# Antibody variants against the BclA C-terminal domain

Target, a BclA C-terminal domain-containing protein from Bacillota: MILGGTNIPLSNNQSLGNFTVNASNDIFTIPVTGRYHLTYQVNTTTSLLAGTRLLLNASTPIPGSIFSPTLSTSNYSNNLITNLNAGNTISLQLFGILSVVNLVGGGSTGASLTIIRID

Starting antibody Fv: VH: EVQLVQSGAEVKKPGASVKVSCKASGYTSTRSYDHWVRQAPGQGLEWIGGIYPPSGYTKYRRKFQGRVTMTADTSTSTVYMELSSLRSEDTAVYYCTRIDMNSFFGEKEYWGQGTLVTVSS VL: DVQVTQSPSSLSASVGDRVTITCRSSQSIPKILGYYLLSWYLHKPGKAPQLLIYGASNRASGVPDRFSGSGSGTDFTLTISSLQPEDFATYYCLQYYNYRGTFGQGTKVEIK

Residues are numbered sequentially along each chain, not by an antibody scheme. The site consists mostly of target loops, chiefly L48–A50, S68–S72 and G96–L103, together with N-terminal residues such as L3 and T6 and strand residues including R53, Q93 and F95.

Nothing here is measured: all structures and outcomes are computed predictions. Each round mutates the parent sequence, meaning the best design so far. The starting antibody has no reliably predicted position on the target.

## 1. Light-chain Y35T and Y97F

After light-chain Y35T and Y97F, is the antibody predicted to bind more or less avidly? Apparently neither; binding looks about the same.

One mutation shrinks a CDR-L1 tyrosine, and the other removes a hydroxyl from CDR-L3. Neither the parent nor the variant docks convincingly, so contacts explain nothing here. Both tyrosines stay.

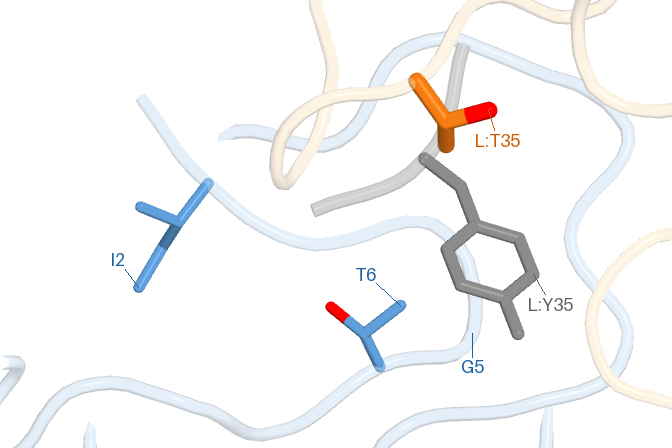
Light-chain Y35T, with the old side chain in gray, the new one in orange, and target I2, G5 and T6 in blue. Each close-up shows one of several predicted models, with close polar atoms joined by dashes; the text counts only contacts that most of the models share.

## 2. Light-chain L37T

What is the verdict on light-chain L37T: tighter, looser or the same binding? Looser, by prediction.

A hydrophobic CDR-L1 side chain becomes smaller and more polar. That may remove useful nonpolar surface, but both poses are too uncertain to show it. Leucine stays.

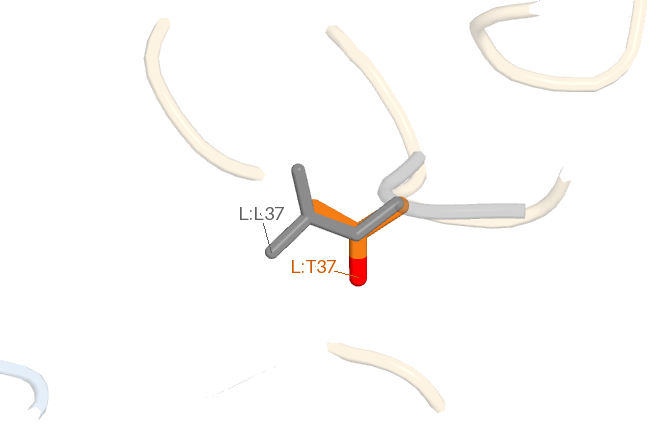
Light-chain L37T, with the old antibody superimposed on the new pose and no target residue near enough to draw.

## 3. Light-chain Y35R and Y97L

Light-chain Y35R with Y97L: good idea or bad idea for binding? Bad idea; predicted binding drops.

The aromatic rings from round 1 give way to a positive charge and an aliphatic side chain. Without a trustworthy pose, the cause is unclear. Neither mutation is kept.

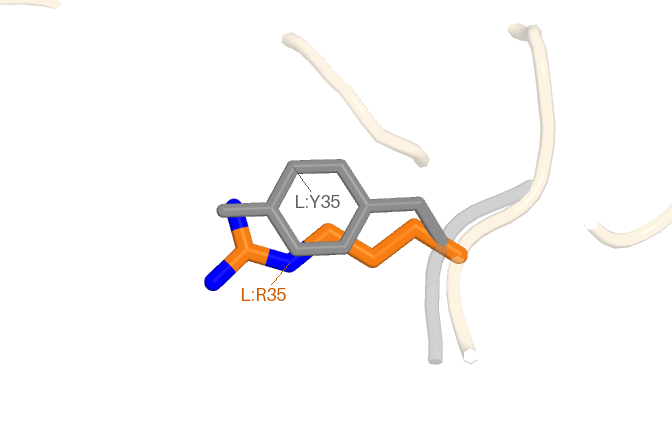
Light-chain Y35R, with the old antibody overlaid on the new pose and no target residue within drawing range.

## 4. Light-chain K31S

Does light-chain K31S raise predicted binding? It does.

The antibody now takes a well-defined position, although the new CDR-L1 serine makes no consistent target contact. Direct contacts therefore do not explain the gain; perhaps the long, charged lysine hinders the loop's approach. K31S enters the parent sequence.

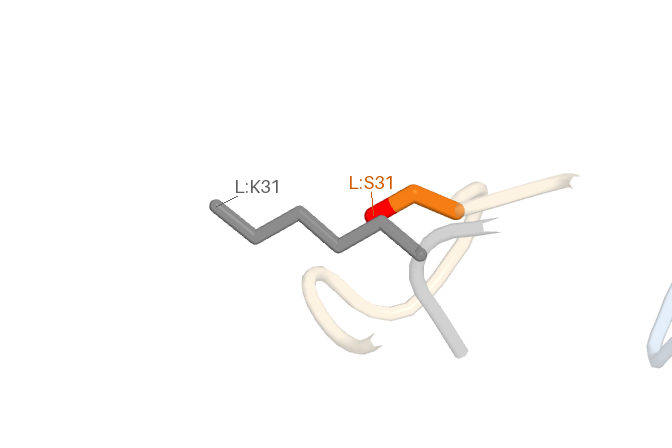
Light-chain K31S, with no target residue close enough to show.

## 5. Heavy-chain Y33V and P54L

With heavy-chain Y33V and P54L, does the modelled antibody bind more or less avidly? Far less avidly, it seems.

In the parent, heavy-chain Y33 rests against target L98, and heavy-chain P54 against target T70. The variant has no dependable pose. Losing the broad aromatic face or the proline's rigidity could be responsible, but the pair cannot be separated. Both mutations are dropped.

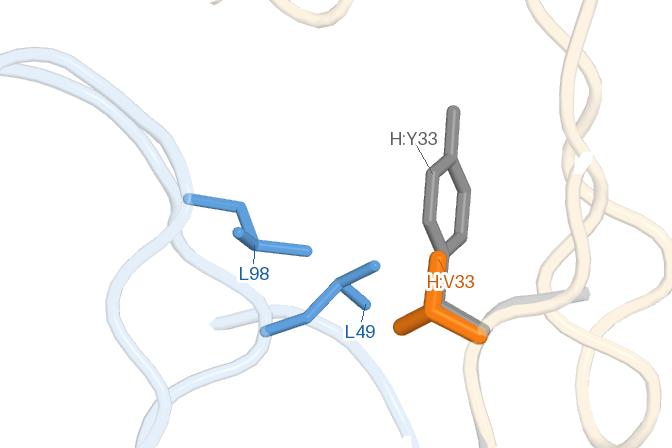
Heavy-chain Y33V near target L49 and L98, with the variant laid onto the earlier design's pose.

## 6. Heavy-chain Y57E and F104P

Tighter, looser or the same after heavy-chain Y57E and F104P? Tighter, the prediction says.

In CDR-H2, Y57 lies against target L49, whereas E57 hydrogen-bonds to target S72, a natural partner for a carboxylate. In CDR-H3, F104 touches target R53, Q93 and F95. Proline meets target T6 instead and retains the backbone hydrogen bonds to target G96 and I97, possibly steadying the loop that makes them.

Elsewhere, heavy-chain Y33 reaches target L49, heavy-chain S55 meets target L71, and the backbone of light-chain N98 bonds to target S99. Both mutations carry forward, their separate contributions unknown.

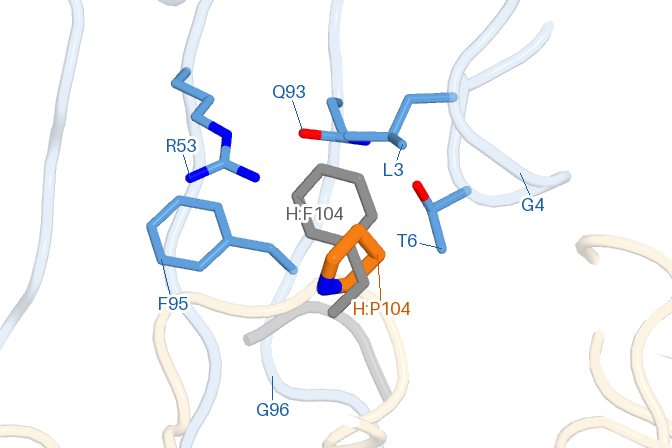
Heavy-chain F104P amid target L3, T6, R53, Q93, F95 and G96.

## 7. Heavy-chain Y52F

How about heavy-chain Y52F: good idea or bad? Good idea; predicted affinity rises.

The ring stays against target L49 but loses the hydroxyl that bonds to the backbone of target P69. Heavy-chain R31 now bonds to that backbone instead. Plausibly, arginine takes over the polar job while phenylalanine suits the neighboring leucine. Y52F joins the parent sequence.

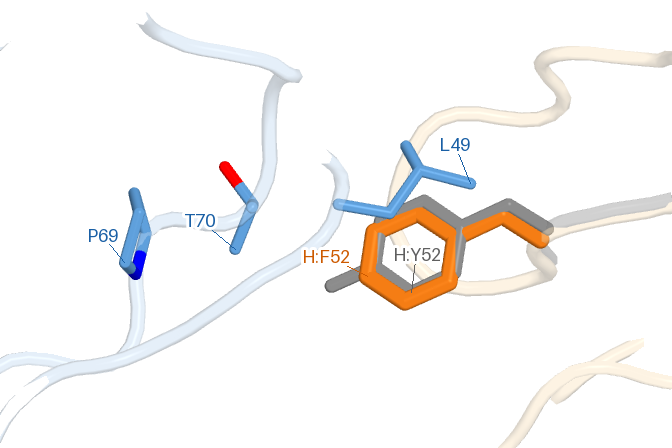
Heavy-chain Y52F beside target L49, P69 and T70.

## 8. Heavy-chain R31Y

Does heavy-chain R31Y raise computed binding? It doesn't; it lowers it.

This CDR-H1 arginine hydrogen-bonds to the backbone of target L49, A50, S68 and P69. Tyrosine keeps the A50 and P69 bonds and adds contact with target F95, but one hydroxyl probably cannot replace arginine's fan of donors.

Heavy-chain P104 and light-chain Y99 also lose bonds to target G96, although heavy-chain M101 gains one, and light-chain N98 loses its bond to target S99. Arginine stays.

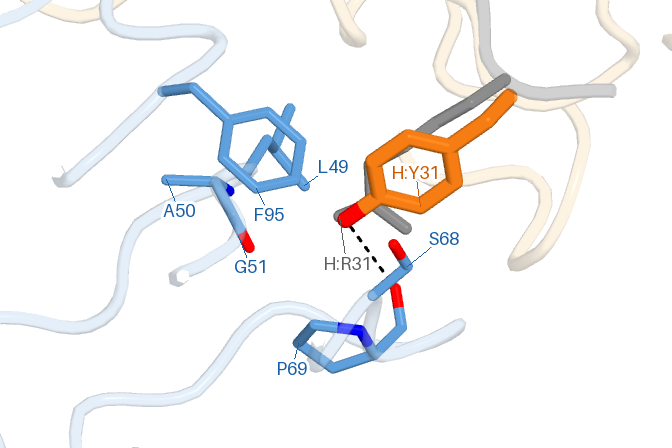
Heavy-chain R31Y with target L49, A50, S68, P69 and F95.

## 9. Light-chain Y96I and N98T

After light-chain Y96I and N98T, is binding expected to be more or less avid? Much less avid, it seems.

In the parent's CDR-L3, Y96 leans on target L98 and the backbone of N98 bonds to target S99. The variant cannot be placed reliably. Both replacements branch near the backbone and might distort the loop, and isoleucine also removes an aromatic surface. Neither can be blamed alone, and neither is kept.

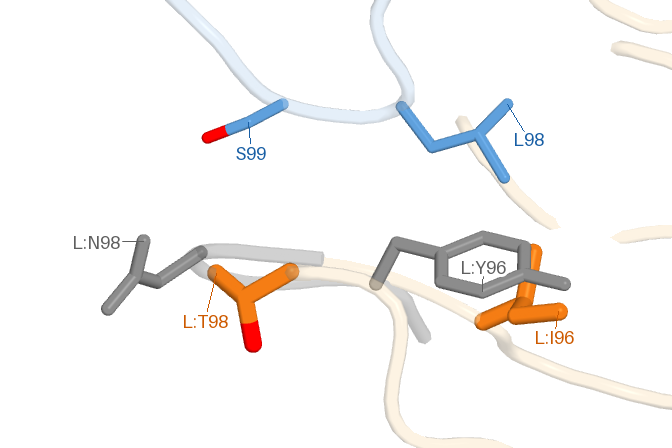
Light-chain N98T and Y96I near target L98 and S99.

## 10. Heavy-chain R31Y and P104A

What is the verdict on heavy-chain R31Y with P104A: tighter, looser or the same? Far looser, as modelled.

Tyrosine again forfeits the bonds to target L49 and S68. Alanine only grazes the target, losing proline's fit against T6 and its backbone bonds to G96 and I97. Light-chain N98 and Y99 lose the same bonds as in round 8.

R31Y alone costs less on this same parent, so P104A appears to add harm, perhaps because alanine is too small to seat the loop. The parent sequence stands.

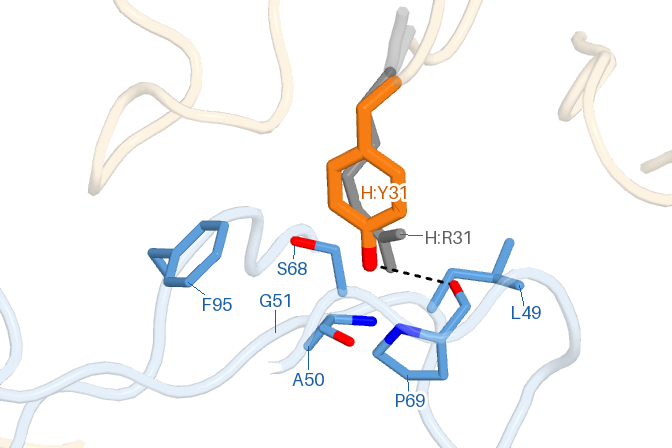
Heavy-chain R31Y among target L49, A50, G51, S68, P69 and F95.

## 11. Heavy-chain S103L and light-chain Y96W

Heavy-chain S103L plus light-chain Y96W: good idea or bad? Good idea; computed affinity rises.

Heavy-chain L103 keeps serine's backbone bond to target G96, and light-chain W96 keeps tyrosine's contact with target L98. Heavy-chain E57 also settles against target S72. The larger indole may cover the target leucine better, but these similar contacts do not reveal which mutation helps. Both carry forward.

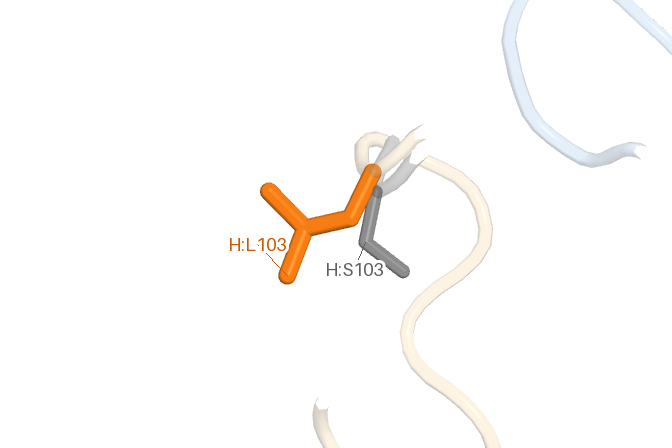
Heavy-chain S103L, with no target residue near enough to appear.

## 12. Light-chain I32L

Does light-chain I32L raise binding? It doesn't; predicted binding is essentially flat.

Both isomers make a backbone-to-backbone bond with target V101. Isoleucine nestles against target V101, N102 and L103, and leucine against L103 alone. The backbone bond and that hydrophobic contact may be enough. The parent keeps isoleucine.

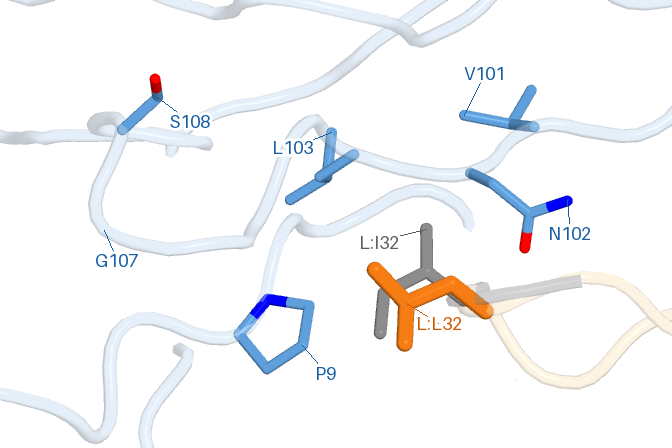
Light-chain I32L near target P9, V101, N102 and L103.

## 13. Heavy-chain R31Y

On the updated parent, does heavy-chain R31Y make the antibody bind more or less avidly? Less avidly, the prediction suggests.

Tyrosine touches target S68 and F95, but of arginine's backbone bonds it retains only the one to target P69. Heavy-chain E57 also loses its close fit against target S72. Added aromatic contact again seems a poor trade for hydrogen bonds, and arginine stays.

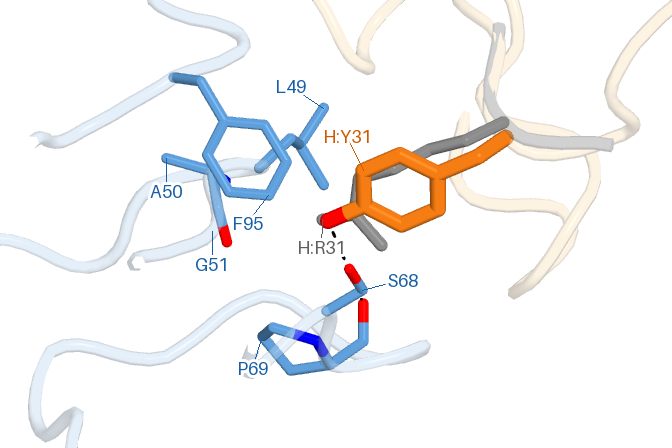
Heavy-chain R31Y alongside target L49, A50, S68, P69 and F95.

## 14. Heavy-chain P104V and light-chain P30S

Tighter, looser or the same with heavy-chain P104V and light-chain P30S? About the same, by prediction.

Valine trades contact with target T6 for Q93, keeps the backbone bond to target I97, and adds one to target G96 that this parent's proline lacks. Light-chain residue 30 only brushes the target near V100, whether proline or serine. Neither proline looks essential, though opposing effects could cancel. The parent sequence is unchanged.

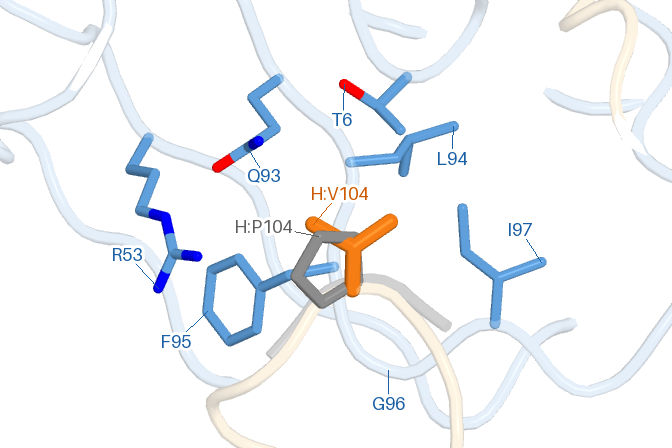
Heavy-chain P104V with target T6, R53, Q93, F95, G96 and I97.

## What the predictions favor

The best design comes from round 11 and is predicted to bind far better than the start. It carries heavy-chain Y52F, Y57E, S103L and F104P, and light-chain K31S and Y96W.

Its sequence: VH: EVQLVQSGAEVKKPGASVKVSCKASGYTSTRSYDHWVRQAPGQGLEWIGGIFPPSGETKYRRKFQGRVTMTADTSTSTVYMELSSLRSEDTAVYYCTRIDMNLPFGEKEYWGQGTLVTVSS VL: DVQVTQSPSSLSASVGDRVTITCRSSQSIPSILGYYLLSWYLHKPGKAPQLLIYGASNRASGVPDRFSGSGSGTDFTLTISSLQPEDFATYYCLQWYNYRGTFGQGTKVEIK

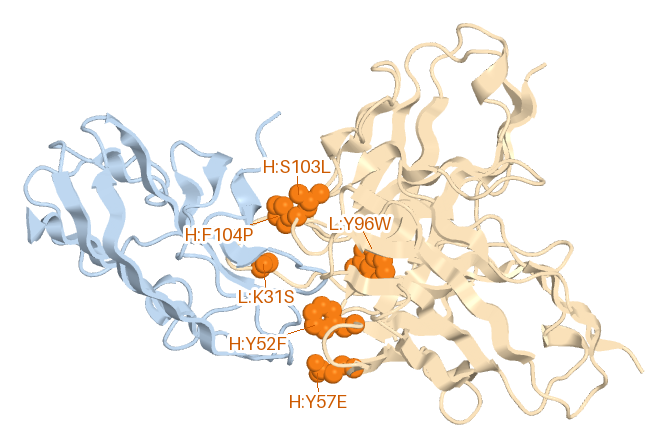
The whole final complex, with the target pale blue, the antibody pale orange, and side chains that differ from the start as orange spheres.

The predictions favor aromatic and aliphatic cover for the target's leucines. Heavy-chain Y33, F52 and M101 and light-chain L37, W96 and Y99 gather around target L49 and L98, while heavy-chain F105 and light-chain Y54 meet target L3.

They also favor hydrogen bonds to the target's loop backbones. Arginine at heavy-chain 31 bridges two loops, and glutamate at heavy-chain 57 engages target S72. The backbones of heavy-chain 103 and 104 pair with target G96 and I97, that of light-chain N98 with target L98, and that of light-chain 32 with target V101. Proline or valine suits heavy-chain 104, isoleucine or leucine suits light-chain 32, and a small serine suits light-chain 31, where it bonds to the backbone of target V101 in the final design.

The predictions disfavor tyrosine at heavy-chain 31, especially with alanine at heavy-chain 104, as well as lysine at light-chain 31 and threonine at light-chain 37. They also argue against heavy-chain Y33V with P54L, light-chain Y35R with Y97L, and light-chain Y96I with N98T, each judged only as a pair.